Designing an antibody against a charged helix-and-loop surface of a type VI secretion protein

The chosen site on this type VI secretion protein posed a problem of mixed chemistry. Arginines and acidic residues lay among hydrophobic side chains, spread over helices and loops, so an antibody had to cover the nonpolar patches without burying charges unpartnered. Structures and outcomes here were computed, not measured, with each mutation judged by how a predictive model rated the interface.

The target sequence was: MVDKDILKKRLEAANFISNNGRVLRTINVLRYKYSELKSVESVVAMDGVEKWEFLDCVNYLTEERYIRLRDIATKNEVLELSQDVNYRNLEAKLTSKGIKLLARGIIDDMVEV

The starting antibody Fv was: VH: QVQLQQSGAELVKPGASVKLSCKASGYTFTKYFIYWVKQRPGQGLEWIGEINPSNGKTNFNEKFKSKATLTVDKSSSTAYMQLSSLTSEDSAVYYCTRMAGDGYWGQGTLVTVSA VL: DIQMTQSPASLSVSVGETVTITCRASENIYFYLAWYQQKQGKSPQLLVYAADILEDGVPSRFSGSGSGTQYSLKINSLQSEDFGSYYCQHNGRKTNTFGGGTKLEIK

This is the structural model for those sequences.
Amino acid sequence: MVDKDILKKRLEAANFISNNGRVLRTINVLRYKYSELKSVESVVAMDGVEKWEFLDCVNYLTEERYIRLRDIATKNEVLELSQDVNYRNLEAKLTSKGIKLLARGIIDDMVEV
Amino acid sequence: QVQLQQSGAELVKPGASVKLSCKASGYTFTKYFIYWVKQRPGQGLEWIGEINPSNGKTNFNEKFKSKATLTVDKSSSTAYMQLSSLTSEDSAVYYCTRMAGDGYWGQGTLVTVSA
Amino acid sequence: DIQMTQSPASLSVSVGETVTITCRASENIYFYLAWYQQKQGKSPQLLVYAADILEDGVPSRFSGSGSGTQYSLKINSLQSEDFGSYYCQHNGRKTNTFGGGTKLEIK
């Protein structure tokens, strides 16, 4: 008998790996410029990525330093998503580490590039 | 110091198989893809396939999907490529390489298929 | 499959000249492109990755550029050690394709 909790966790993990790649590749479209998070969200939503999945990816990619976040208005760097920060006010850009990951210069098994 | 040391030249008969090796040193083997490239004499470079050493997942050029098998041995930090059902078209130098950011290449292994 | 059309196939130039080699992809490859140099009888060596990032130790007279479907390698003030063959490579999610190569010869 297949354990439904184990199967659900495997599906969510597979989505997370794929969605990390979708988010990162979307930011890469404008390699040298910041992309607004709400614009990136709109693009990946076309592939069925839900808001909570998108924010989970942004948090992971920021924590691993593949992207950097900043406030659109002030240009101040934002080091993490928090309850006090409206992500719709943020924009993201690839770091050198993120570019290297996309170019397959390093492996992260949590990101399908 | 990163090195990719490939096995020595092979002289083989048509229809046989050969297994080439690529021993990595000087870096964390599981952190970088290993790619295999074919170059016939006087010809350009042709991608065969890739392997992720951490999980063994492969991706191939469709042309080589039935020709080549890629494996790794994590304990010896060695990648392998087996070429099957050899023909004269398979006579070439074969390279292993890891990719962009630290573009190291092995020295190549000459495979000669001769009746 | 993604086709990479590299041009020119060969080029005869003098030391000190500036050279541009181009690659055109059959579809947008989103900066997933590298440039390699290969000397006779040697393994290829990486020059540029991610379209325009110069590999450590590569002379600054080399530069990559481009976006979308069109990418270029530029060599300023060509030196005698720069003669050889050059290849572009698309290294994408599911496919990897080399261009046909450019042989750079001394005039």

Numbering ran sequentially along each chain. Each mutant was made from the best design so far and compared with it, and its mutations were carried forward only where stated.

The first mutant combined heavy-chain Y32→G and N52→V with light-chain D52→V, and ranked far worse. In CDR-H1, heavy-chain Y32 had rested on target G105 and I106. In CDR-H2, N52 had touched target I107 and hydrogen-bonded to D109, while D52 in CDR-L2 had bonded to target Y32. The mutant could not be placed reliably, and no single mutation could be blamed.

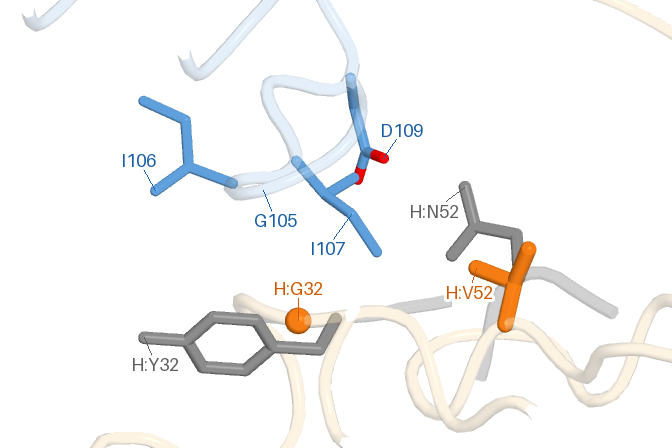
Heavy-chain Y32→G and N52→V near target G105, I106, I107 and D109, with old side chains gray, new ones orange and target residues blue. Here and below, any dashes link polar atoms that lie close in one sampled model; a bond that most other predictions lack is treated as absent in the text.

Light-chain F31→M, in CDR-L1, was predicted to bind much more weakly. The phenylalanine had lain against target R31, and with methionine the model found no convincing arrangement. A flat ring may have suited the arginine better than a flexible chain did.

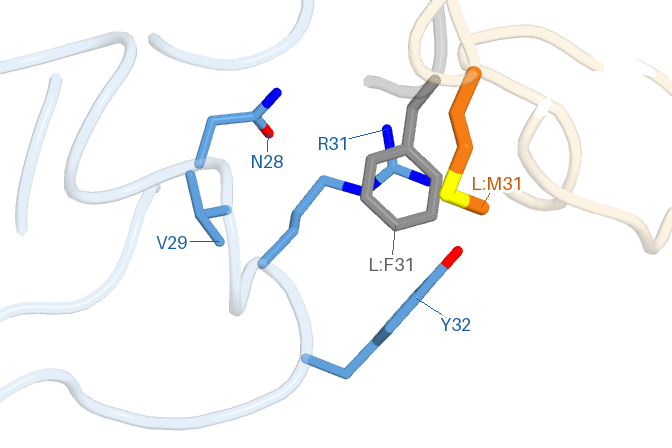
Light-chain F31→M beside target N28, V29, R31 and Y32.

With light-chain F31→L, computed binding also fell sharply, and the complex was again uncertain. Since two nonpolar replacements had fared poorly, hydrophobicity alone seemed insufficient beside target R31. Aromatic rings can interact favorably with arginine's positive charge.

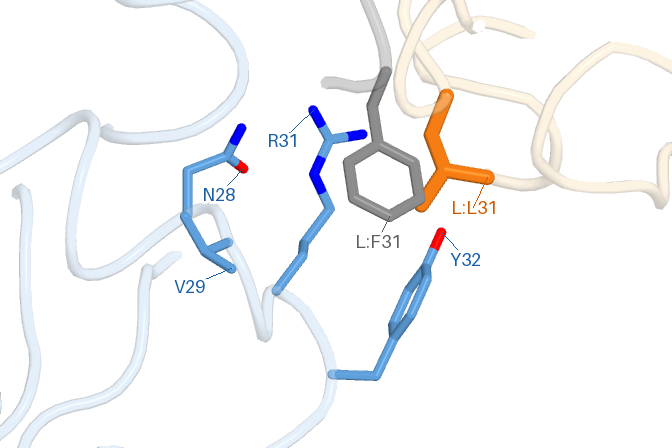
Light-chain F31→L beside target N28, V29, R31 and Y32.

Heavy-chain N52→D ranked far worse, leaving no trustworthy structure. Although similar in shape to asparagine, aspartate lacked the amide that could donate a hydrogen bond to target D109, and it probably brought like charges together.

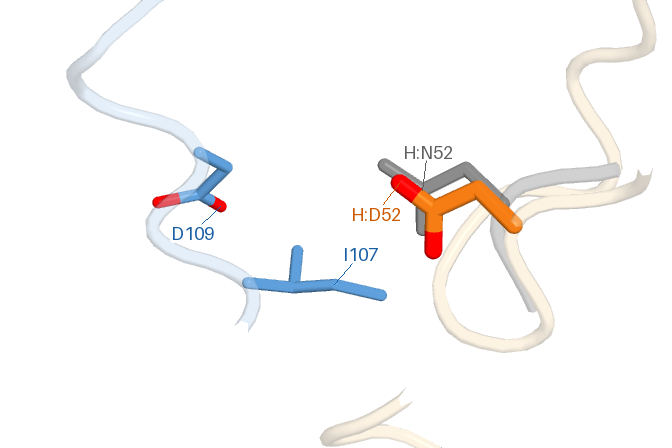
Heavy-chain N52→D near target I107 and D109.

Heavy-chain Y32→K was predicted to be harmless, though no improvement. Lysine gave up the tyrosine's contact with target I106, but still touched G105 and added a hydrogen bond to its backbone. The gain and loss may have balanced.

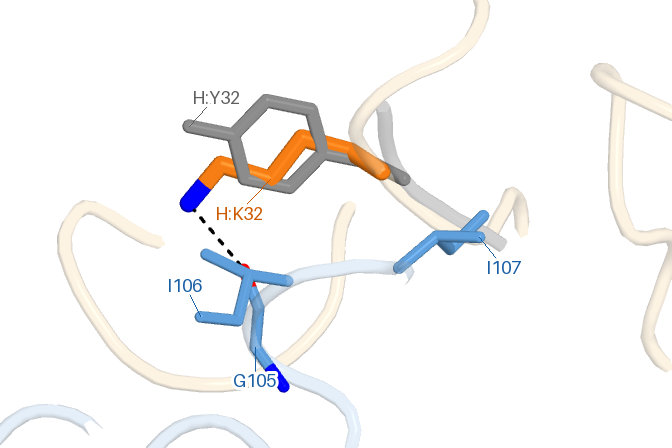
Heavy-chain Y32→K near target G105, I106 and I107.

Light-chain D52→Y was predicted to be very harmful. The aspartate had both touched and hydrogen-bonded to target Y32, whereas the mutant had no dependable binding geometry. A bulky ring plausibly could not reproduce that short polar contact.

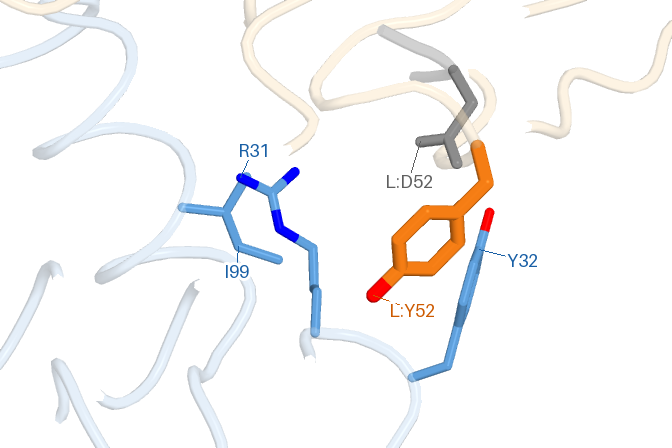
Light-chain D52→Y near target R31, Y32 and I99.

Light-chain Y30→N, in CDR-L1, ranked worse. The tyrosine had covered target V29 while its backbone bonded to N28. The mutant's placement was uncertain, but a small polar side chain would be expected to cover valine poorly.

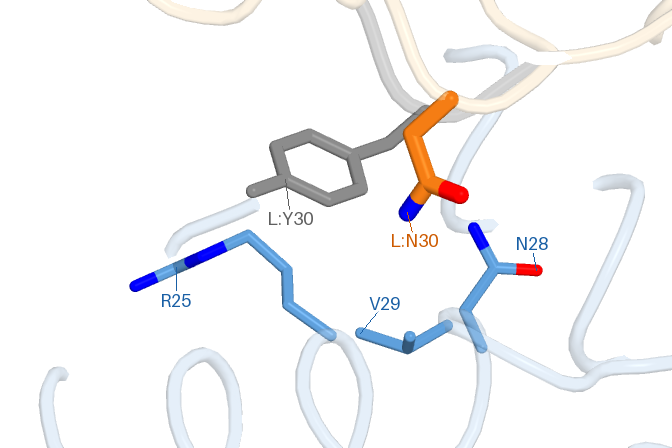
Light-chain Y30→N near target R25, N28 and V29.

Light-chain R93→H, in CDR-L3, ranked far better and was carried forward. The arginine had formed a salt bridge with target E112 but lay close to the like charge of R25. Histidine, largely neutral, fitted against target R25, E112 and V113 and kept the bond to the V113 backbone. Relief of repulsion probably outweighed the lost salt bridge and a lost backbone bond to R104. Heavy-chain Y35 and light-chain N91 also gained contacts with target R104, and heavy-chain F33 with V113.

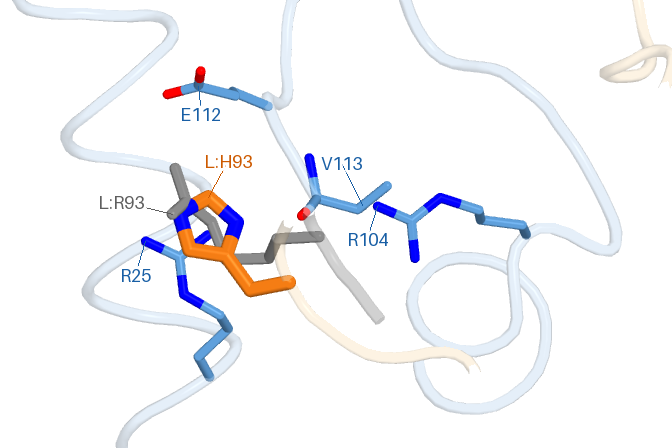
Light-chain R93→H among target R25, R104, E112 and V113.

On this new background, heavy-chain N52→D lowered computed binding. The bond to target D109 disappeared, and the aspartate only grazed I107. A new salt bridge between heavy-chain K57 and target E112 did not compensate, consistent with an acid being unwelcome beside D109.

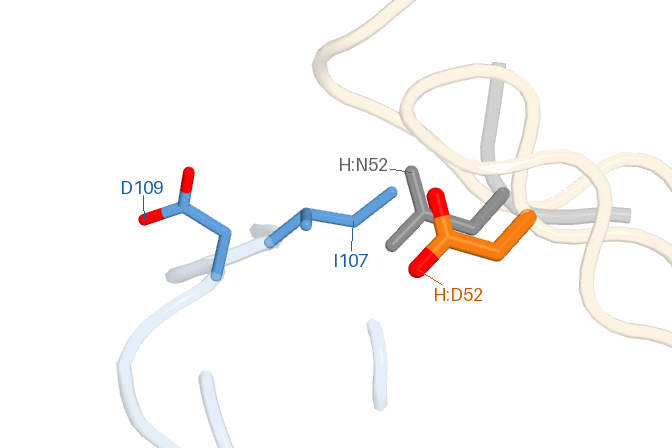
Heavy-chain N52→D near target I107 and D109.

Light-chain E55→D, in CDR-L2, left the ranking about level. Neither acid made steady contact with the target, so shortening the side chain had little to disturb.

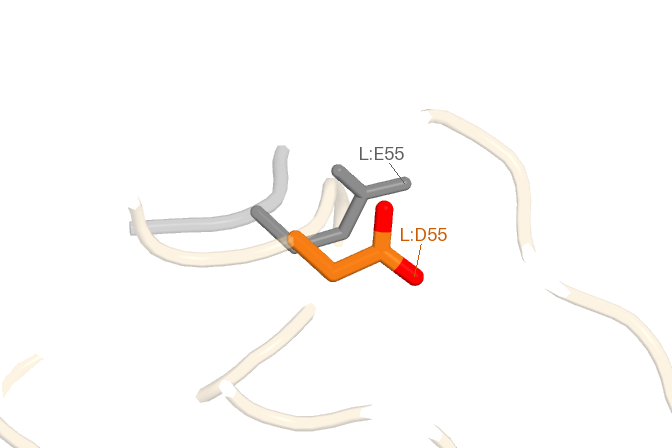
Light-chain E55→D, with no target residue close enough to be drawn.

A mutant carrying heavy-chain G56→L and A100→G with light-chain Y32→M was predicted to bind more tightly, and all three mutations were kept. Heavy-chain position 56, in CDR-H2, had no steady target contact before or after. In CDR-H3, A100 had brushed target G105, and glycine brushed A103 and R104 as well. In CDR-L1, methionine took over the tyrosine's contact with target L102. Heavy-chain Y35 gained a hydrogen bond to target R104, but the benefit could not be assigned to any one mutation.

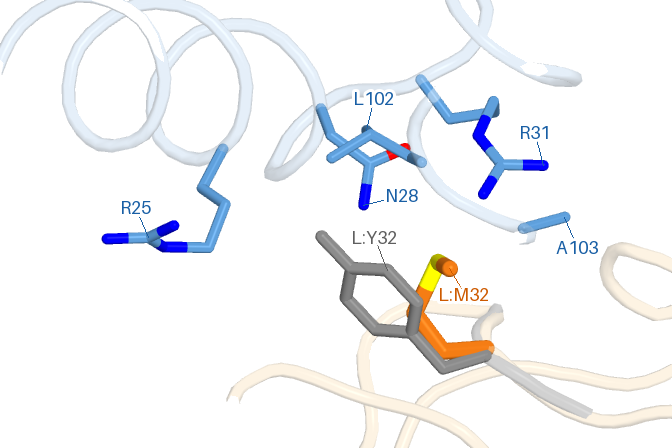
Light-chain Y32→M near target R25, N28, R31, L102 and A103.

Light-chain H93→Q ranked worse. Glutamine preserved the hydrogen bond that histidine by then made to target R25, and still touched V113. It lost the packing against R25 and E112 and the bond to the V113 backbone, while heavy-chain Y35 stopped packing against target R104. The ring's shape therefore seemed to matter as well as its neutrality.

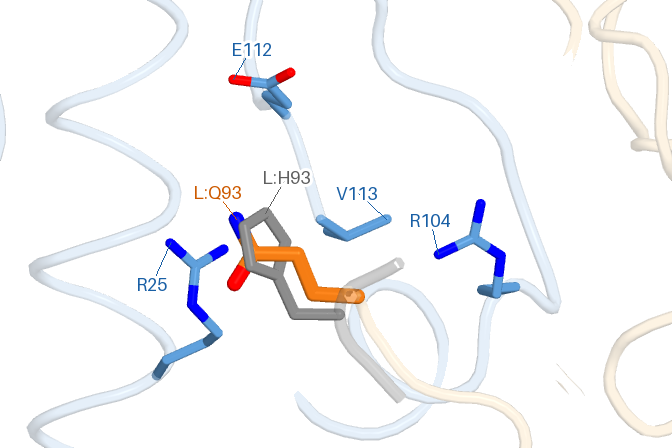
Light-chain H93→Q among target R25, R104, E112 and V113.

Computed binding dropped steeply with heavy-chain Y35→E and N52→V plus light-chain Y30→G. In CDR-H1, glutamate made none of the tyrosine's contacts with target R104, despite its complementary charge. Valine still touched target I107 but could not bond to D109, and glycine kept the backbone bond to N28 while uncovering V29. The antibody also shifted, losing contacts with target K100, I106 and the I107 backbone. The mutations' separate effects were unresolved.

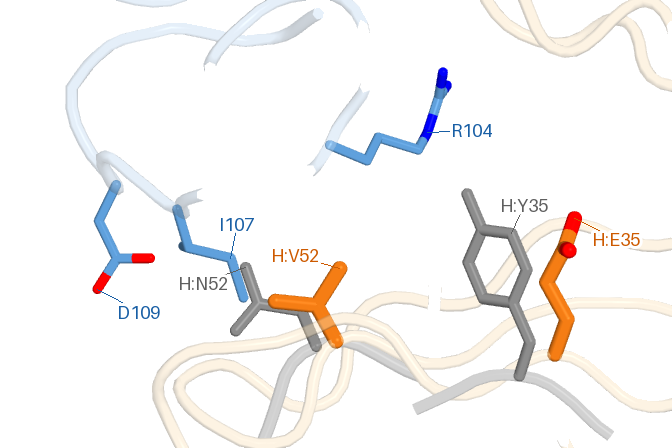
Heavy-chain N52→V and Y35→E near target R104, I107 and D109.

Light-chain G92→K, in CDR-L3, was predicted to be harmful. The glycine backbone had hydrogen-bonded to target R104, which lysine scarcely reached. Neighboring light-chain N91 exchanged its bond to R104 for one to the target A103 backbone. Added bulk or positive charge may have unsettled the arginine.

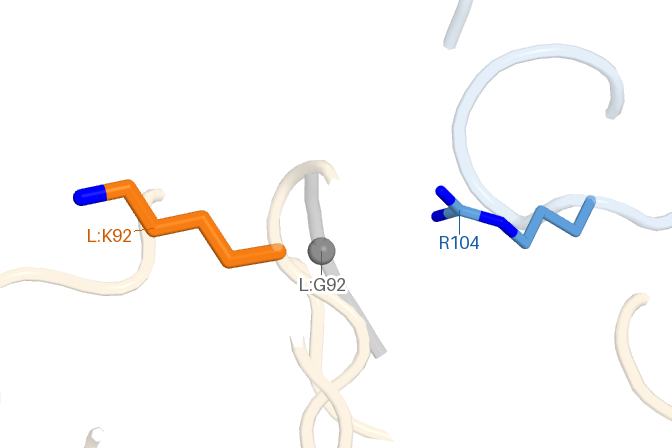
Light-chain G92→K beside target R104.

Heavy-chain T30→V with light-chain D52→G and G92→T ranked worse. Heavy-chain position 30, in CDR-H1, only skimmed target I107 with either residue. Glycine lost the aspartate's bond to target Y32, and threonine, like lysine before it, lost the backbone bond to R104. Light-chain H93 also lost its bond to target R25. Either light-chain mutation could have contributed, but neither was isolated.

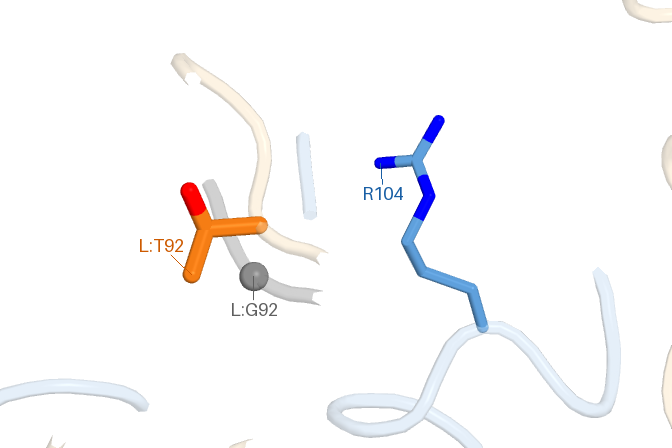
Light-chain G92→T beside target R104.

Heavy-chain Y32→H and G100→L together with light-chain H93→R were predicted to weaken binding. Histidine traded packing on target G105 and I106 for a bond to the G105 backbone, and leucine settled against A103 and G105. Arginine again brought positive charge near target R25, now without a salt bridge to E112, and contacts from heavy-chain Y35 and light-chain G92 to target R104 were lost. The earlier single mutation at position 93 made arginine a likely contributor.

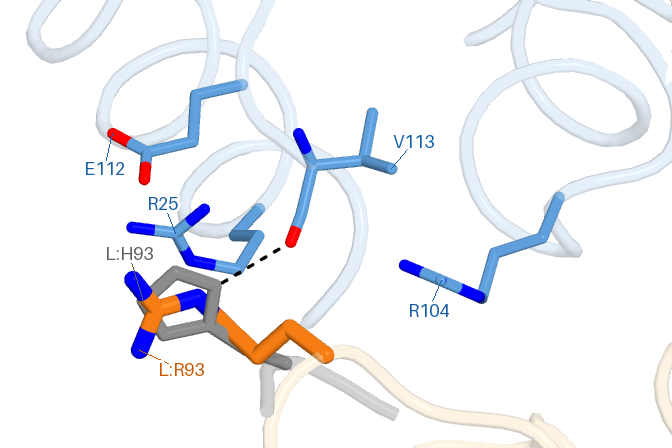
Light-chain H93→R among target R25, R104, E112 and V113.

Heavy-chain K31→W, in CDR-H1, raised computed binding and was kept. Both residues made the same backbone-to-backbone hydrogen bond with target I107, so direct contacts did not explain the gain. Nearby, heavy-chain F33 and Y35 replaced Y32 against target G105, and F33 formed a backbone bond with it, while F33 and Y35 lost contacts with R104. Tryptophan may have acted indirectly by reseating the loop.

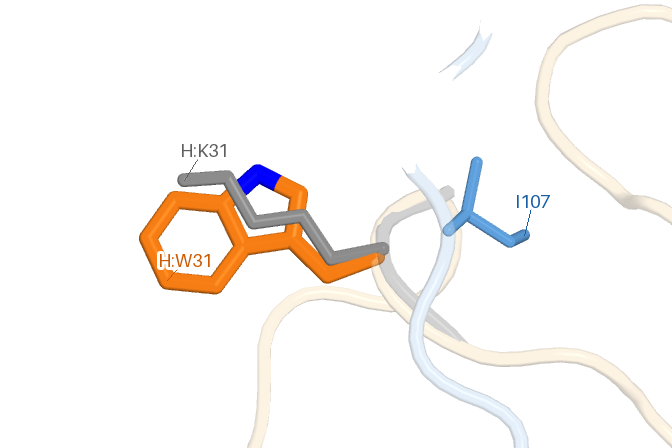
Heavy-chain K31→W beside target I107.

This mutant was the best design overall. It carried heavy-chain K31→W, G56→L and A100→G and light-chain Y32→M and R93→H, ranked far better than the start, and had a confidently predicted interface. Target R104 now met the heavy-chain M99 backbone and light-chain L46, Y49 and E55, the last through a salt bridge.

The final sequence was: VH: QVQLQQSGAELVKPGASVKLSCKASGYTFTWYFIYWVKQRPGQGLEWIGEINPSNLKTNFNEKFKSKATLTVDKSSSTAYMQLSSLTSEDSAVYYCTRMGGDGYWGQGTLVTVSA VL: DIQMTQSPASLSVSVGETVTITCRASENIYFMLAWYQQKQGKSPQLLVYAADILEDGVPSRFSGSGSGTQYSLKINSLQSEDFGSYYCQHNGHKTNTFGGGTKLEIK

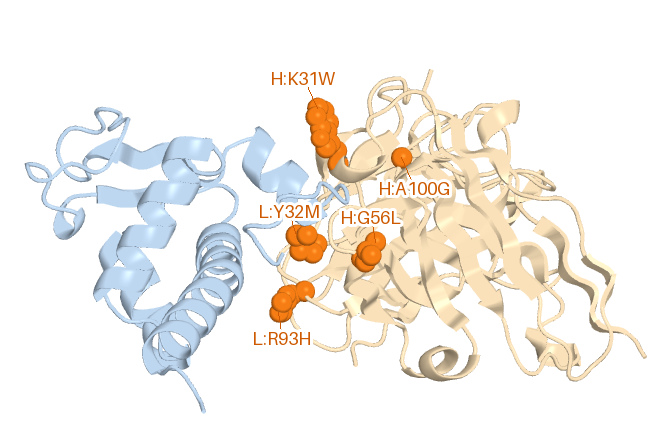
The whole final complex, with the target pale blue, the antibody pale orange and side chains that differ from the start as orange spheres.

Taken together, the predictions favored a compact, largely neutral ring at light-chain 93, against target R25, E112 and V113. They favored aromatic residues at light-chain 30 and 31, over target V29 and R31, and a small hydrogen-bonding aspartate at light-chain 52 for target Y32. Along target G105 to I107, the preferred design used the backbone bonds and aromatic side chains of heavy-chain 31 to 35, although lysine had been tolerated at 32. Target D109 was best served by neutral hydrogen-bond donors, notably asparagine at heavy-chain 52. Glycine was preferred at light-chain 92, though that was tested before the contacts of target R104 rearranged. The predictions argued against arginine beside target R25, an acid beside D109, aliphatic replacements for the ring at R31, and a bulky ring in place of the aspartate facing target Y32.